The binder covers a patch of bacterioferritin where helices run beside an extended loop. Aromatic and aliphatic side chains make up much of this surface, with serines and charged residues among them. All structures and binding outcomes here are computational predictions, not measurements.

Target sequence: MNKQPAKTDYSPVIDLLNQVLTLEYSIIIHFPRISGVFKDRDIRDKALYLSSASVKHAGVVSEAIESLGGKAEWNFEPFPDDGNLVRMFEEQVDKEKLAHRLHMECVKLLPEGLKPKFRQIAAEEEWHEKIASEVLQYLRARSETISG

Starting minibinder, 64 residues: NNFKGLNYMKKFKKPQLSLGPQLVKEYGMSKDEVIDFVEFIAEAEGVDDVDVYALADEVFEEVQ

Here is the predicted structure of the unmutated complex.
């Protein structure tokens, strides 16, 4: 019996993975360029940690894209780097929240062999959102206390 | 050199070249900033064998 195998079309999940990759690259480039504007070392270290974690995530995501026959795209969304830390961490919270959601969506579409790693990343993104949110709350509180 | 498996250094080297010119154009990054960025990426991935000066030179040649 000649069986014509159903084509496995990974195009939808490859498109989603490239959206995730763009998001990870946007996080990677966000803080290192402006590291000199951070006066508080603990905040600087957390910002750089979030960026370094996204380097690892981007590696996993790009490898997944290539393993499924797609092409990993090298894109990012620029953010104005005017030193407004409150706005930057507002954006960071939004990006980490979206990253969590998109990785969970990827899990639904990925082959079984890739699901455990993406579940782990999704959990990390949820934790990263909490970190970014805590920094944001701290910055807002300091701005109100010190504002003159 | 062809390595026998996935090698993050080869992957980062090639993707960084593609990303580098975009970073220079978008943010006006200096060569020193590109070097610092490449070093940041290498440290985050746990690799320490990156010729950051050669890579930065290639980035600035591509921007021309």
């Amino acid at each position: 019996m000649n069986k014509q195998p159903a084509k496995t079309d990974y195009s939808p999940v490859i498109d989603l993975l490239n959206q995730v990759l763009t998001l990870e690259y946007s996080i990677i480039i966000h803080f290192p360029r402006i590291s000199g504007v951070f006066k508080d070392r603990d905040i600087r270290d957390k910002a750089l940690y979030l960026s370094s974690a996204s380097v690892k995530h981007a590696g996993v995501v790009s490898e997944a894209i290539e393993s499924l026959g797609g092409k990993a795209e090298w894109n990012f969304e620029p953010f104005p780097d005017d030193g407004n830390l409150v706005r930057m961490f507002e954006e960071q919270v939004d990006k980490e929240k979206l990253a969590h959601r998109l990785h969970m969506e990827c899990v639904k579409l990925l082959p079984e062999g890739l699901k455990p790693k993406f579940r782990q990343i999704a959990a990390e993104e949820e934790w990263h959102e909490k970190i970014a949110s805590e920094v944001l709350q701290y910055l807002r509180a300091r701005s109100e206390t010190i504002s003159g | 050199n062809n390595f026998k498996g996935l090698n993050y250094m080869k992957k980062f080297k090639k993707p960084q070249l593609s990303l580098g010119p975009q970073l220079v154009k978008e943010y006006g990054m200096s060569k020193d900033e590109v070097i610092d960025f490449v070093e940041f990426i290498a440290e985050a991935e746990g690799v320490d064998d990156v010729d950051v000066y050669a890579l930065a030179d290639e980035v600035f040649e591509e921007v021309q």

Each step makes substitutions in the binder's parent sequence, meaning the best design so far. The first parent is the starting design, which cannot be placed reliably on the target.

Step 1, p.Leu23Gly/p.Glu26Ile/p.Glu33Arg, is inferior by the score. Glycine removes a hydrophobic side chain from helix 1 and may loosen it, isoleucine removes a charge, and arginine reverses one in helix 2. No dependable contacts explain the result, and the parent sequence stays.

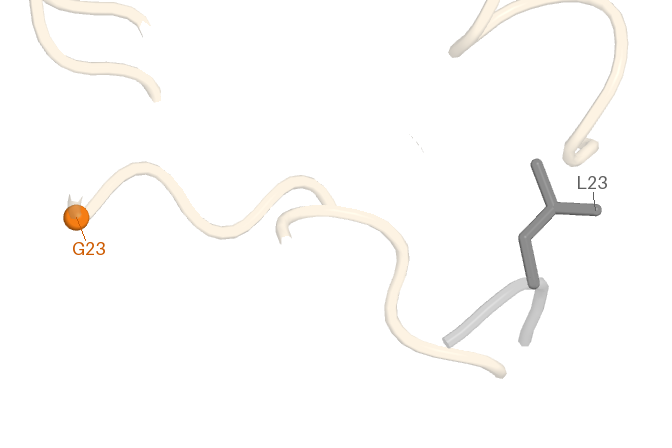
The p.Leu23Gly site, parent overlaid on the variant's pose, with the old residue gray and the new orange; target residues, blue in close-ups, are too distant to draw. In every panel, a dashed line is a polar contact in that particular model; the text follows the consensus of the predictions, so the two can differ.

In step 2, p.Tyr8Ile/p.Leu23Asn/p.Ala44Leu is predicted to impair binding and is dropped. Helix 1 loses an aromatic ring and gains asparagine, a poor helix former, while helix 2 gains bulk. The binder's placement remains uncertain.

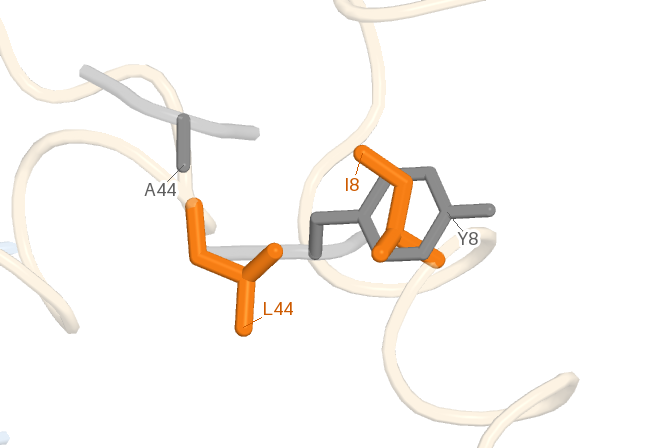
The p.Ala44Leu/p.Tyr8Ile sites, parent overlaid on the variant's pose, with no target residue in range.

With p.Met29Ile/p.Phe40Tyr in step 3, predicted binding is reduced. A flexible side chain in the binder's loop becomes branched, and a helix 2 ring acquires a hydroxyl, which is costly to bury without a partner. The pose is too doubtful to show whether that matters, and neither change is kept.

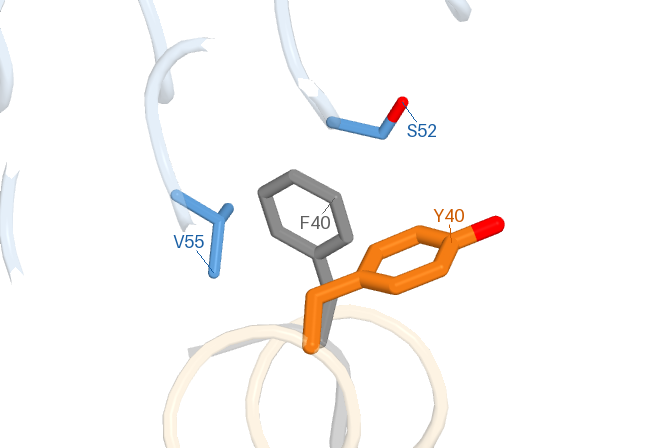
Target Ser52 and Val55 beside p.Phe40Tyr, parent overlaid on the variant's pose.

Step 4 brings p.Tyr8Leu/p.Pro15Glu/p.Gln22Glu, which is inferior to the parent sequence by the score. Replacing proline restores a backbone amide hydrogen to helix 1, but the helix also becomes more acidic and loses a ring. No clear binding mode emerges.

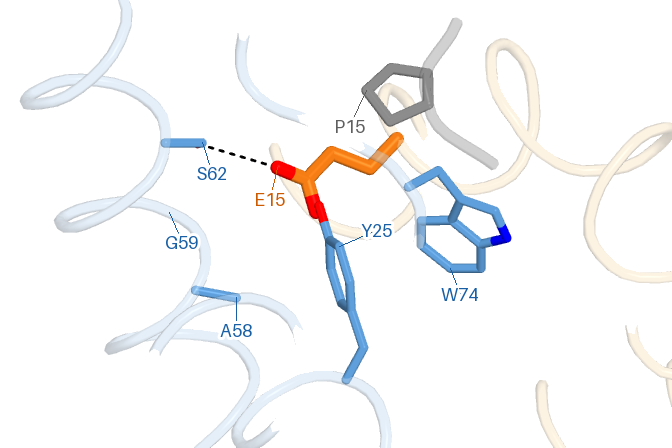
The p.Pro15Glu site with target Tyr25, Ser62 and Trp74.

Step 5, p.Leu23Ala/p.Glu45Met, is predicted to impair binding. Alanine suits helix 1 but offers less packing surface, and methionine replaces a helix 2 charge with a nonpolar chain. The variant has no settled position and is set aside.

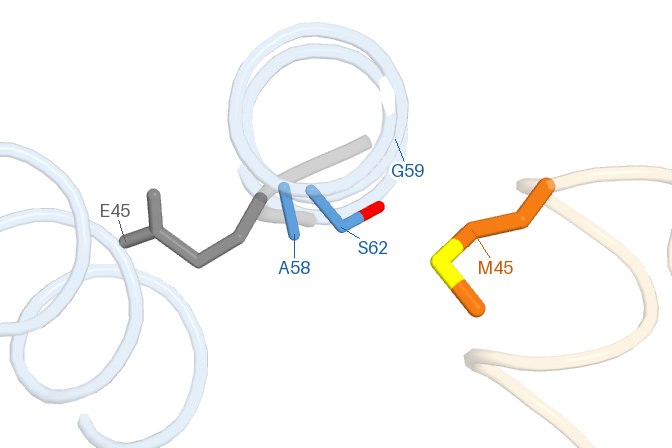
Target Ala58, Gly59 and Ser62 around p.Glu45Met, parent overlaid on the variant's pose.

For p.Tyr27Glu/p.Glu45His, step 6, predicted binding is reduced. A carboxylate replaces the ring at the end of helix 1, and an imidazole replaces a carboxylate in helix 2. Lost aromatic surface may contribute, though no trustworthy contacts confirm it. The parent sequence stands.

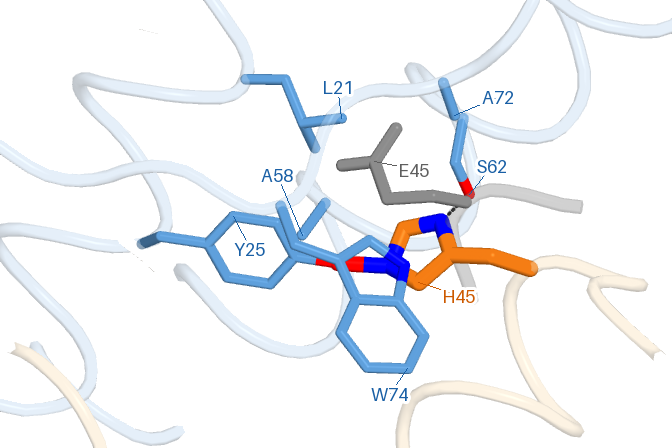
Target Tyr25, Ser62 and Trp74 near p.Glu45His, parent overlaid on the variant's pose.

In step 7, p.Leu6Met/p.Leu23Val is inferior by the score and is discarded. Both helix 1 positions stay hydrophobic, although valine is shorter than leucine and less suited to a helix. The interface is still unresolved.

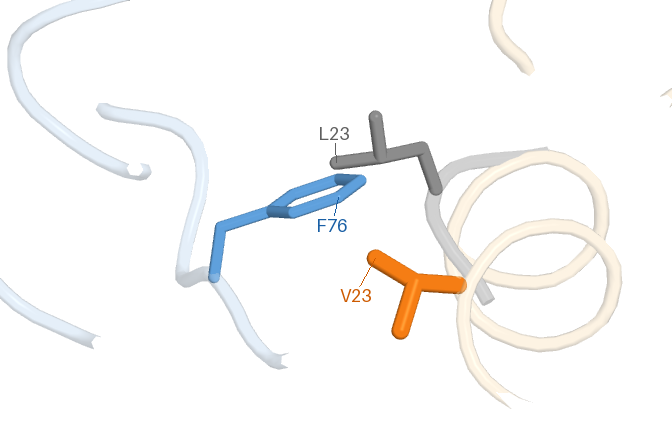
Target Phe76 beside p.Leu23Val, parent overlaid on the variant's pose.

Step 8 combines p.Leu6Ala/p.Leu23Phe/p.Tyr27Ile and is predicted to impair binding. Helix 1 loses bulk near its start, and an aromatic ring effectively moves back one turn from its end. This reshaping yields no reliable pose and is not retained.

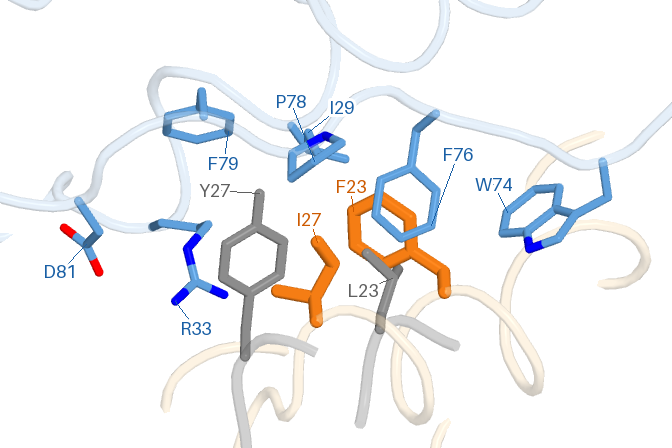
The p.Tyr27Ile/p.Leu23Phe sites with target Ile29, Arg33, Phe76 and Pro78.

After p.Leu23Phe/p.Glu33Asp/p.Phe40Leu in step 9, predicted binding is reduced. Helix 1 gains a ring, while helix 2 loses one and has an acidic side chain shortened. With the placement uncertain, the cause is unknown, and the parent sequence continues.

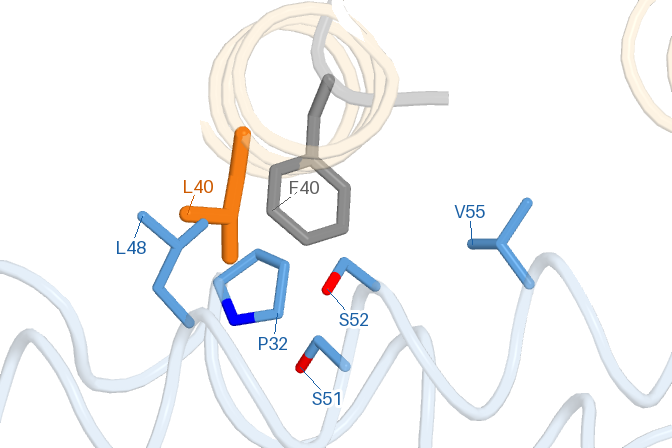
The p.Phe40Leu site among target Pro32, Leu48, Ser51, Ser52 and Val55.

Step 10, p.Lys11Ser/p.Leu23Gln, is inferior by the score. Helix 1 gives up a positive charge and a hydrophobic side chain for neutral polar groups. Either loss could matter, but the contacts are undefined, and both substitutions are dropped.

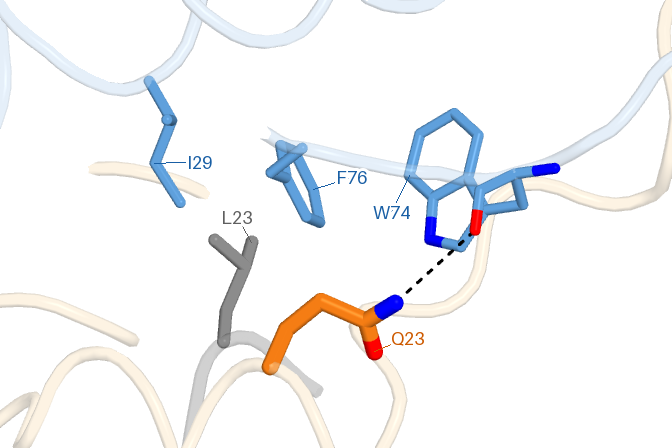
The p.Leu23Gln site with target Ile29, Trp74 and Phe76.

In step 11, p.Tyr27Gln/p.Glu33Lys is predicted to impair binding. A flexible amide replaces a broad ring in helix 1, and a helix 2 charge flips to positive. The variant finds no convincing position and goes no further.

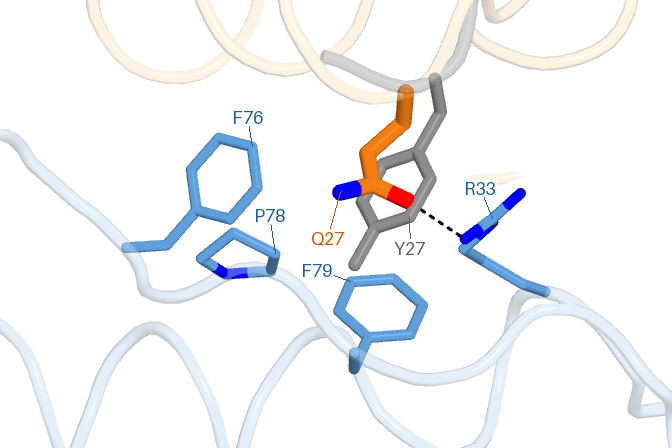
Target Arg33, Phe76, Pro78 and Phe79 around p.Tyr27Gln, parent overlaid on the variant's pose.

With p.Lys11Thr/p.Phe37Asn/p.Phe40Tyr, step 12, predicted binding is reduced. Helix 1 loses a charge, and two neighboring hydrophobic positions on helix 2 become more polar. That might weaken a packing face, but the geometry is unreliable. The parent sequence holds.

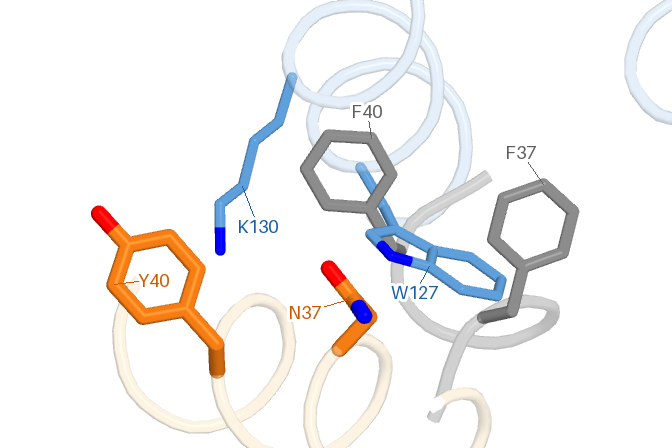
Target Trp127 and Lys130 near p.Phe40Tyr/p.Phe37Asn, parent overlaid on the variant's pose.

Step 13 introduces p.Lys11His/p.Glu33Leu/p.Ala44Met, which is inferior by the score and is left behind. Histidine carries less charge than lysine in helix 1, and helix 2 becomes greasier. The extra hydrophobic surface does not produce a defined interface.

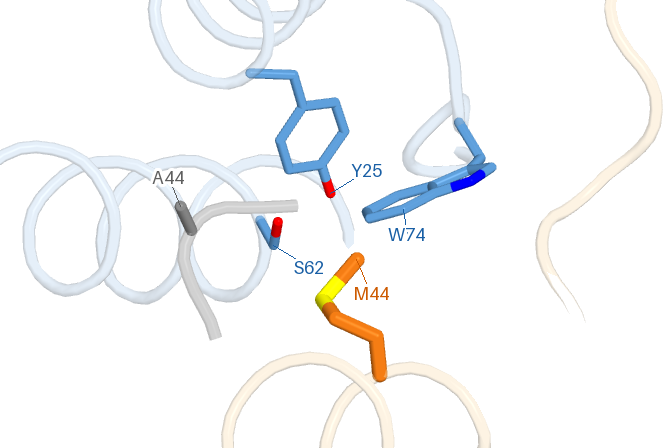
Target Tyr25, Ser62 and Trp74 around p.Ala44Met, parent overlaid on the variant's pose.

Step 14, p.Pro15Phe/p.Phe40Ile, is predicted to impair binding. Helix 1 exchanges proline for a large aromatic group, and helix 2 exchanges a ring for a branched chain. No secure pose accounts for the outcome, so the cause is open. The starting design remains the parent.

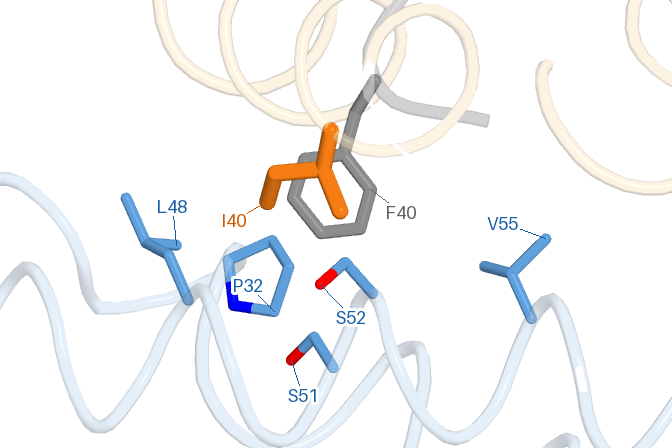
The p.Phe40Ile site among target Pro32, Leu48, Ser51, Ser52 and Val55.

In step 15, p.Pro15Gln/p.Phe37Met is far superior by the score and becomes the parent sequence. The previously unplaced binder now has a well-defined pose. In helix 1, its Gln15 hydrogen-bonds to target Tyr25 and rests against both that ring and target Trp74. In helix 2, its Met37 lies against target Ile29 and Pro32.

Glutamine plausibly regularizes the helix while giving the tyrosine a polar partner, and flexible methionine may fit the aliphatic patch better than a rigid ring. Neither can take the credit alone. Removing proline does not guarantee a gain, since the combinations containing Glu15 or Phe15 are inferior.

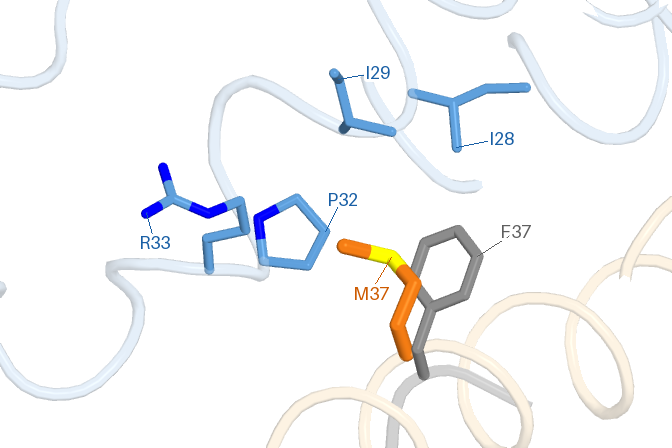
The p.Phe37Met site with target Ile28, Ile29, Pro32 and Arg33.

With p.Leu23Met/p.Phe40Val/p.Glu45Ser in step 16, predicted binding is greatly reduced. In the parent, Leu23 touches target Ile29 and Phe76, Phe40 spans target Pro32, Leu48, Ser51 and Ser52, and Glu45 leans on target Val55. The variant loses its defined pose and is rejected. Valine is probably too small to cover the ring's footprint, and serine may fall short of target Val55, but the effects are not separated.

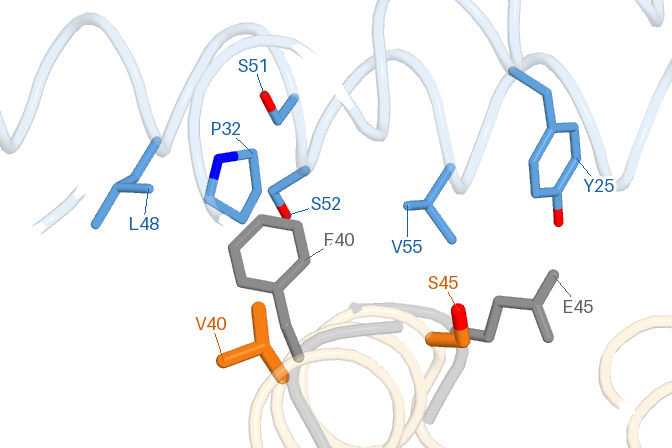
Target Pro32, Leu48, Ser52 and Val55 around p.Phe40Val/p.Glu45Ser, variant overlaid on the parent's pose.

Step 17, p.Asn7Lys/p.Leu23Met/p.Glu62Lys, is predicted to improve binding, and all three substitutions enter the parent sequence. Binder Met23 keeps leucine's contact with target Phe76 but not with Ile29. Binder positions 7 and 62, in helices 1 and 3, have no persistent target contact before or after. Elsewhere, binder Gln16 gains a hydrogen bond to target Tyr25, binder Ser18 loses one to the backbone of target Trp74, and binder Met29 leaves target Arg33.

These trades do not clearly explain the gain, though added positive charge might complement the target's acidic residues from a distance. Because Met23 is tolerated here, the loss in step 16 more likely arises at binder position 40 or 45.

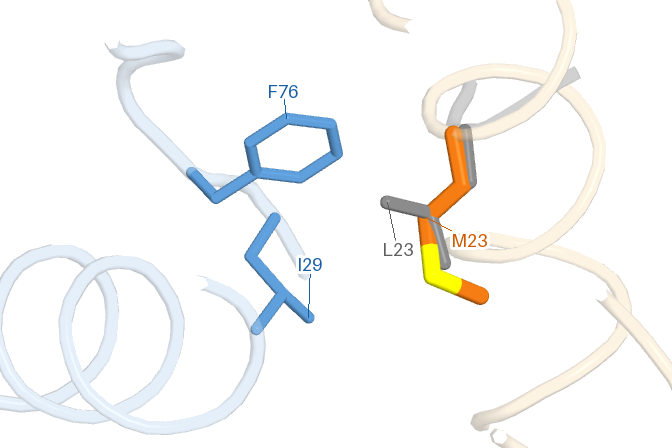
The p.Leu23Met site with target Ile29 and Phe76.

In step 18, p.Glu33Gln/p.Glu45Gln is far inferior by the score. Before the change, binder Glu33 has no lasting target contact and Glu45 lies against target Val55. Afterward the binder cannot be placed reliably. Glutamine nearly preserves glutamate's shape, so charge on helix 2 may matter, although the packing contact does not show why or at which position. Both glutamates stay.

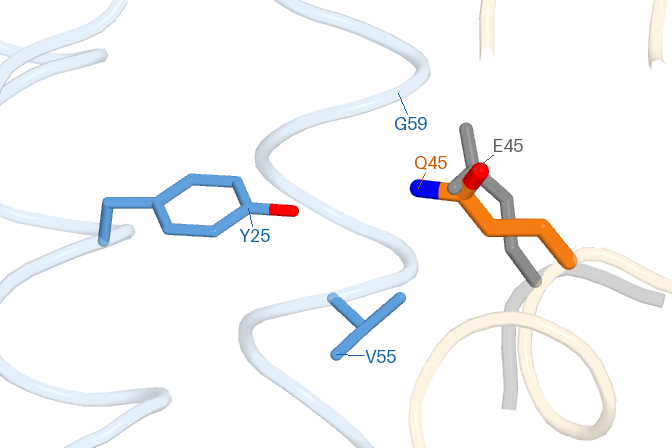
Target Tyr25, Val55 and Gly59 around p.Glu45Gln, variant overlaid on the parent's pose.

For p.Glu26Ala/p.Ile41Met, step 19, predicted binding is essentially unchanged. In helix 1, binder Ala26 keeps glutamate's contact with target Pro78 but no longer reaches Phe76. In helix 2, binder Ile41 touches target Tyr25, Ile28 and Val55, whereas Met41 touches Ile28 and Ile29. Binder Ser18 regains its hydrogen bond to the target Trp74 backbone as binder Gln16 loses its bond to target Tyr25. The exchanges may roughly cancel, and the parent sequence is retained.

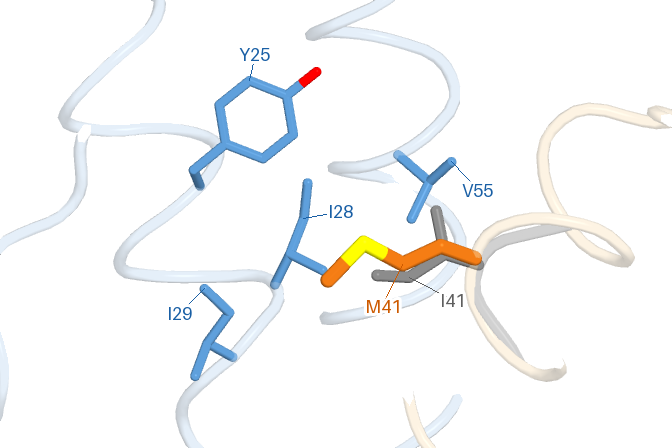
The p.Ile41Met site with target Tyr25, Ile28, Ile29 and Val55.

The best design overall comes from step 17 and carries p.Asn7Lys/p.Pro15Gln/p.Leu23Met/p.Phe37Met/p.Glu62Lys. It is far superior to the start by the score, with a confidently predicted interface.

Final sequence: NNFKGLKYMKKFKKQQLSLGPQMVKEYGMSKDEVIDMVEFIAEAEGVDDVDVYALADEVFEKVQ

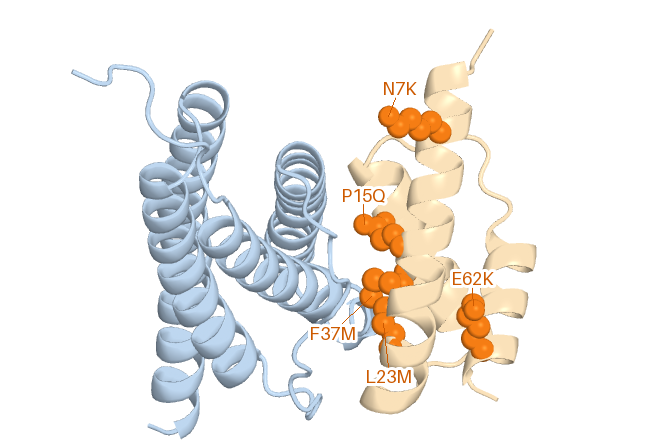
The whole final complex, target pale blue and binder pale orange, with side chains that differ from the start as orange spheres.

The predictions favor a binder that lays two helices across this surface. Helix 1 mixes hydrogen bonding with packing against aromatic rings. Its Gln15 and Gln16 bond to target Tyr25, and its Gln22 to the target Trp74 backbone. Binder Leu19 covers target Tyr25 and Trp74, and binder Met23 meets target Phe76. At one end, binder Lys11 forms a salt bridge with target Glu66. At the other, binder Tyr27 nestles among target Ile29, Arg33, Phe76 and Pro78 and bonds to the Phe79 backbone.

On helix 2, the favored side chains are largely nonpolar: flexible Met37 against target Ile29 and Pro32, broad Phe40 across target Pro32 and Leu48, and aliphatic Ile41 and small Ala44 beside target Val55. Pairing binder Gln15 with Met37 brings the largest predicted gain, while binder positions 26 and 41 tolerate alanine and methionine together. Within the binder, the predictions argue against shrinking Phe40 and Glu45 together or neutralizing both Glu33 and Glu45. Each of these preferences rests on combined substitutions, so the share of any single residue remains an inference.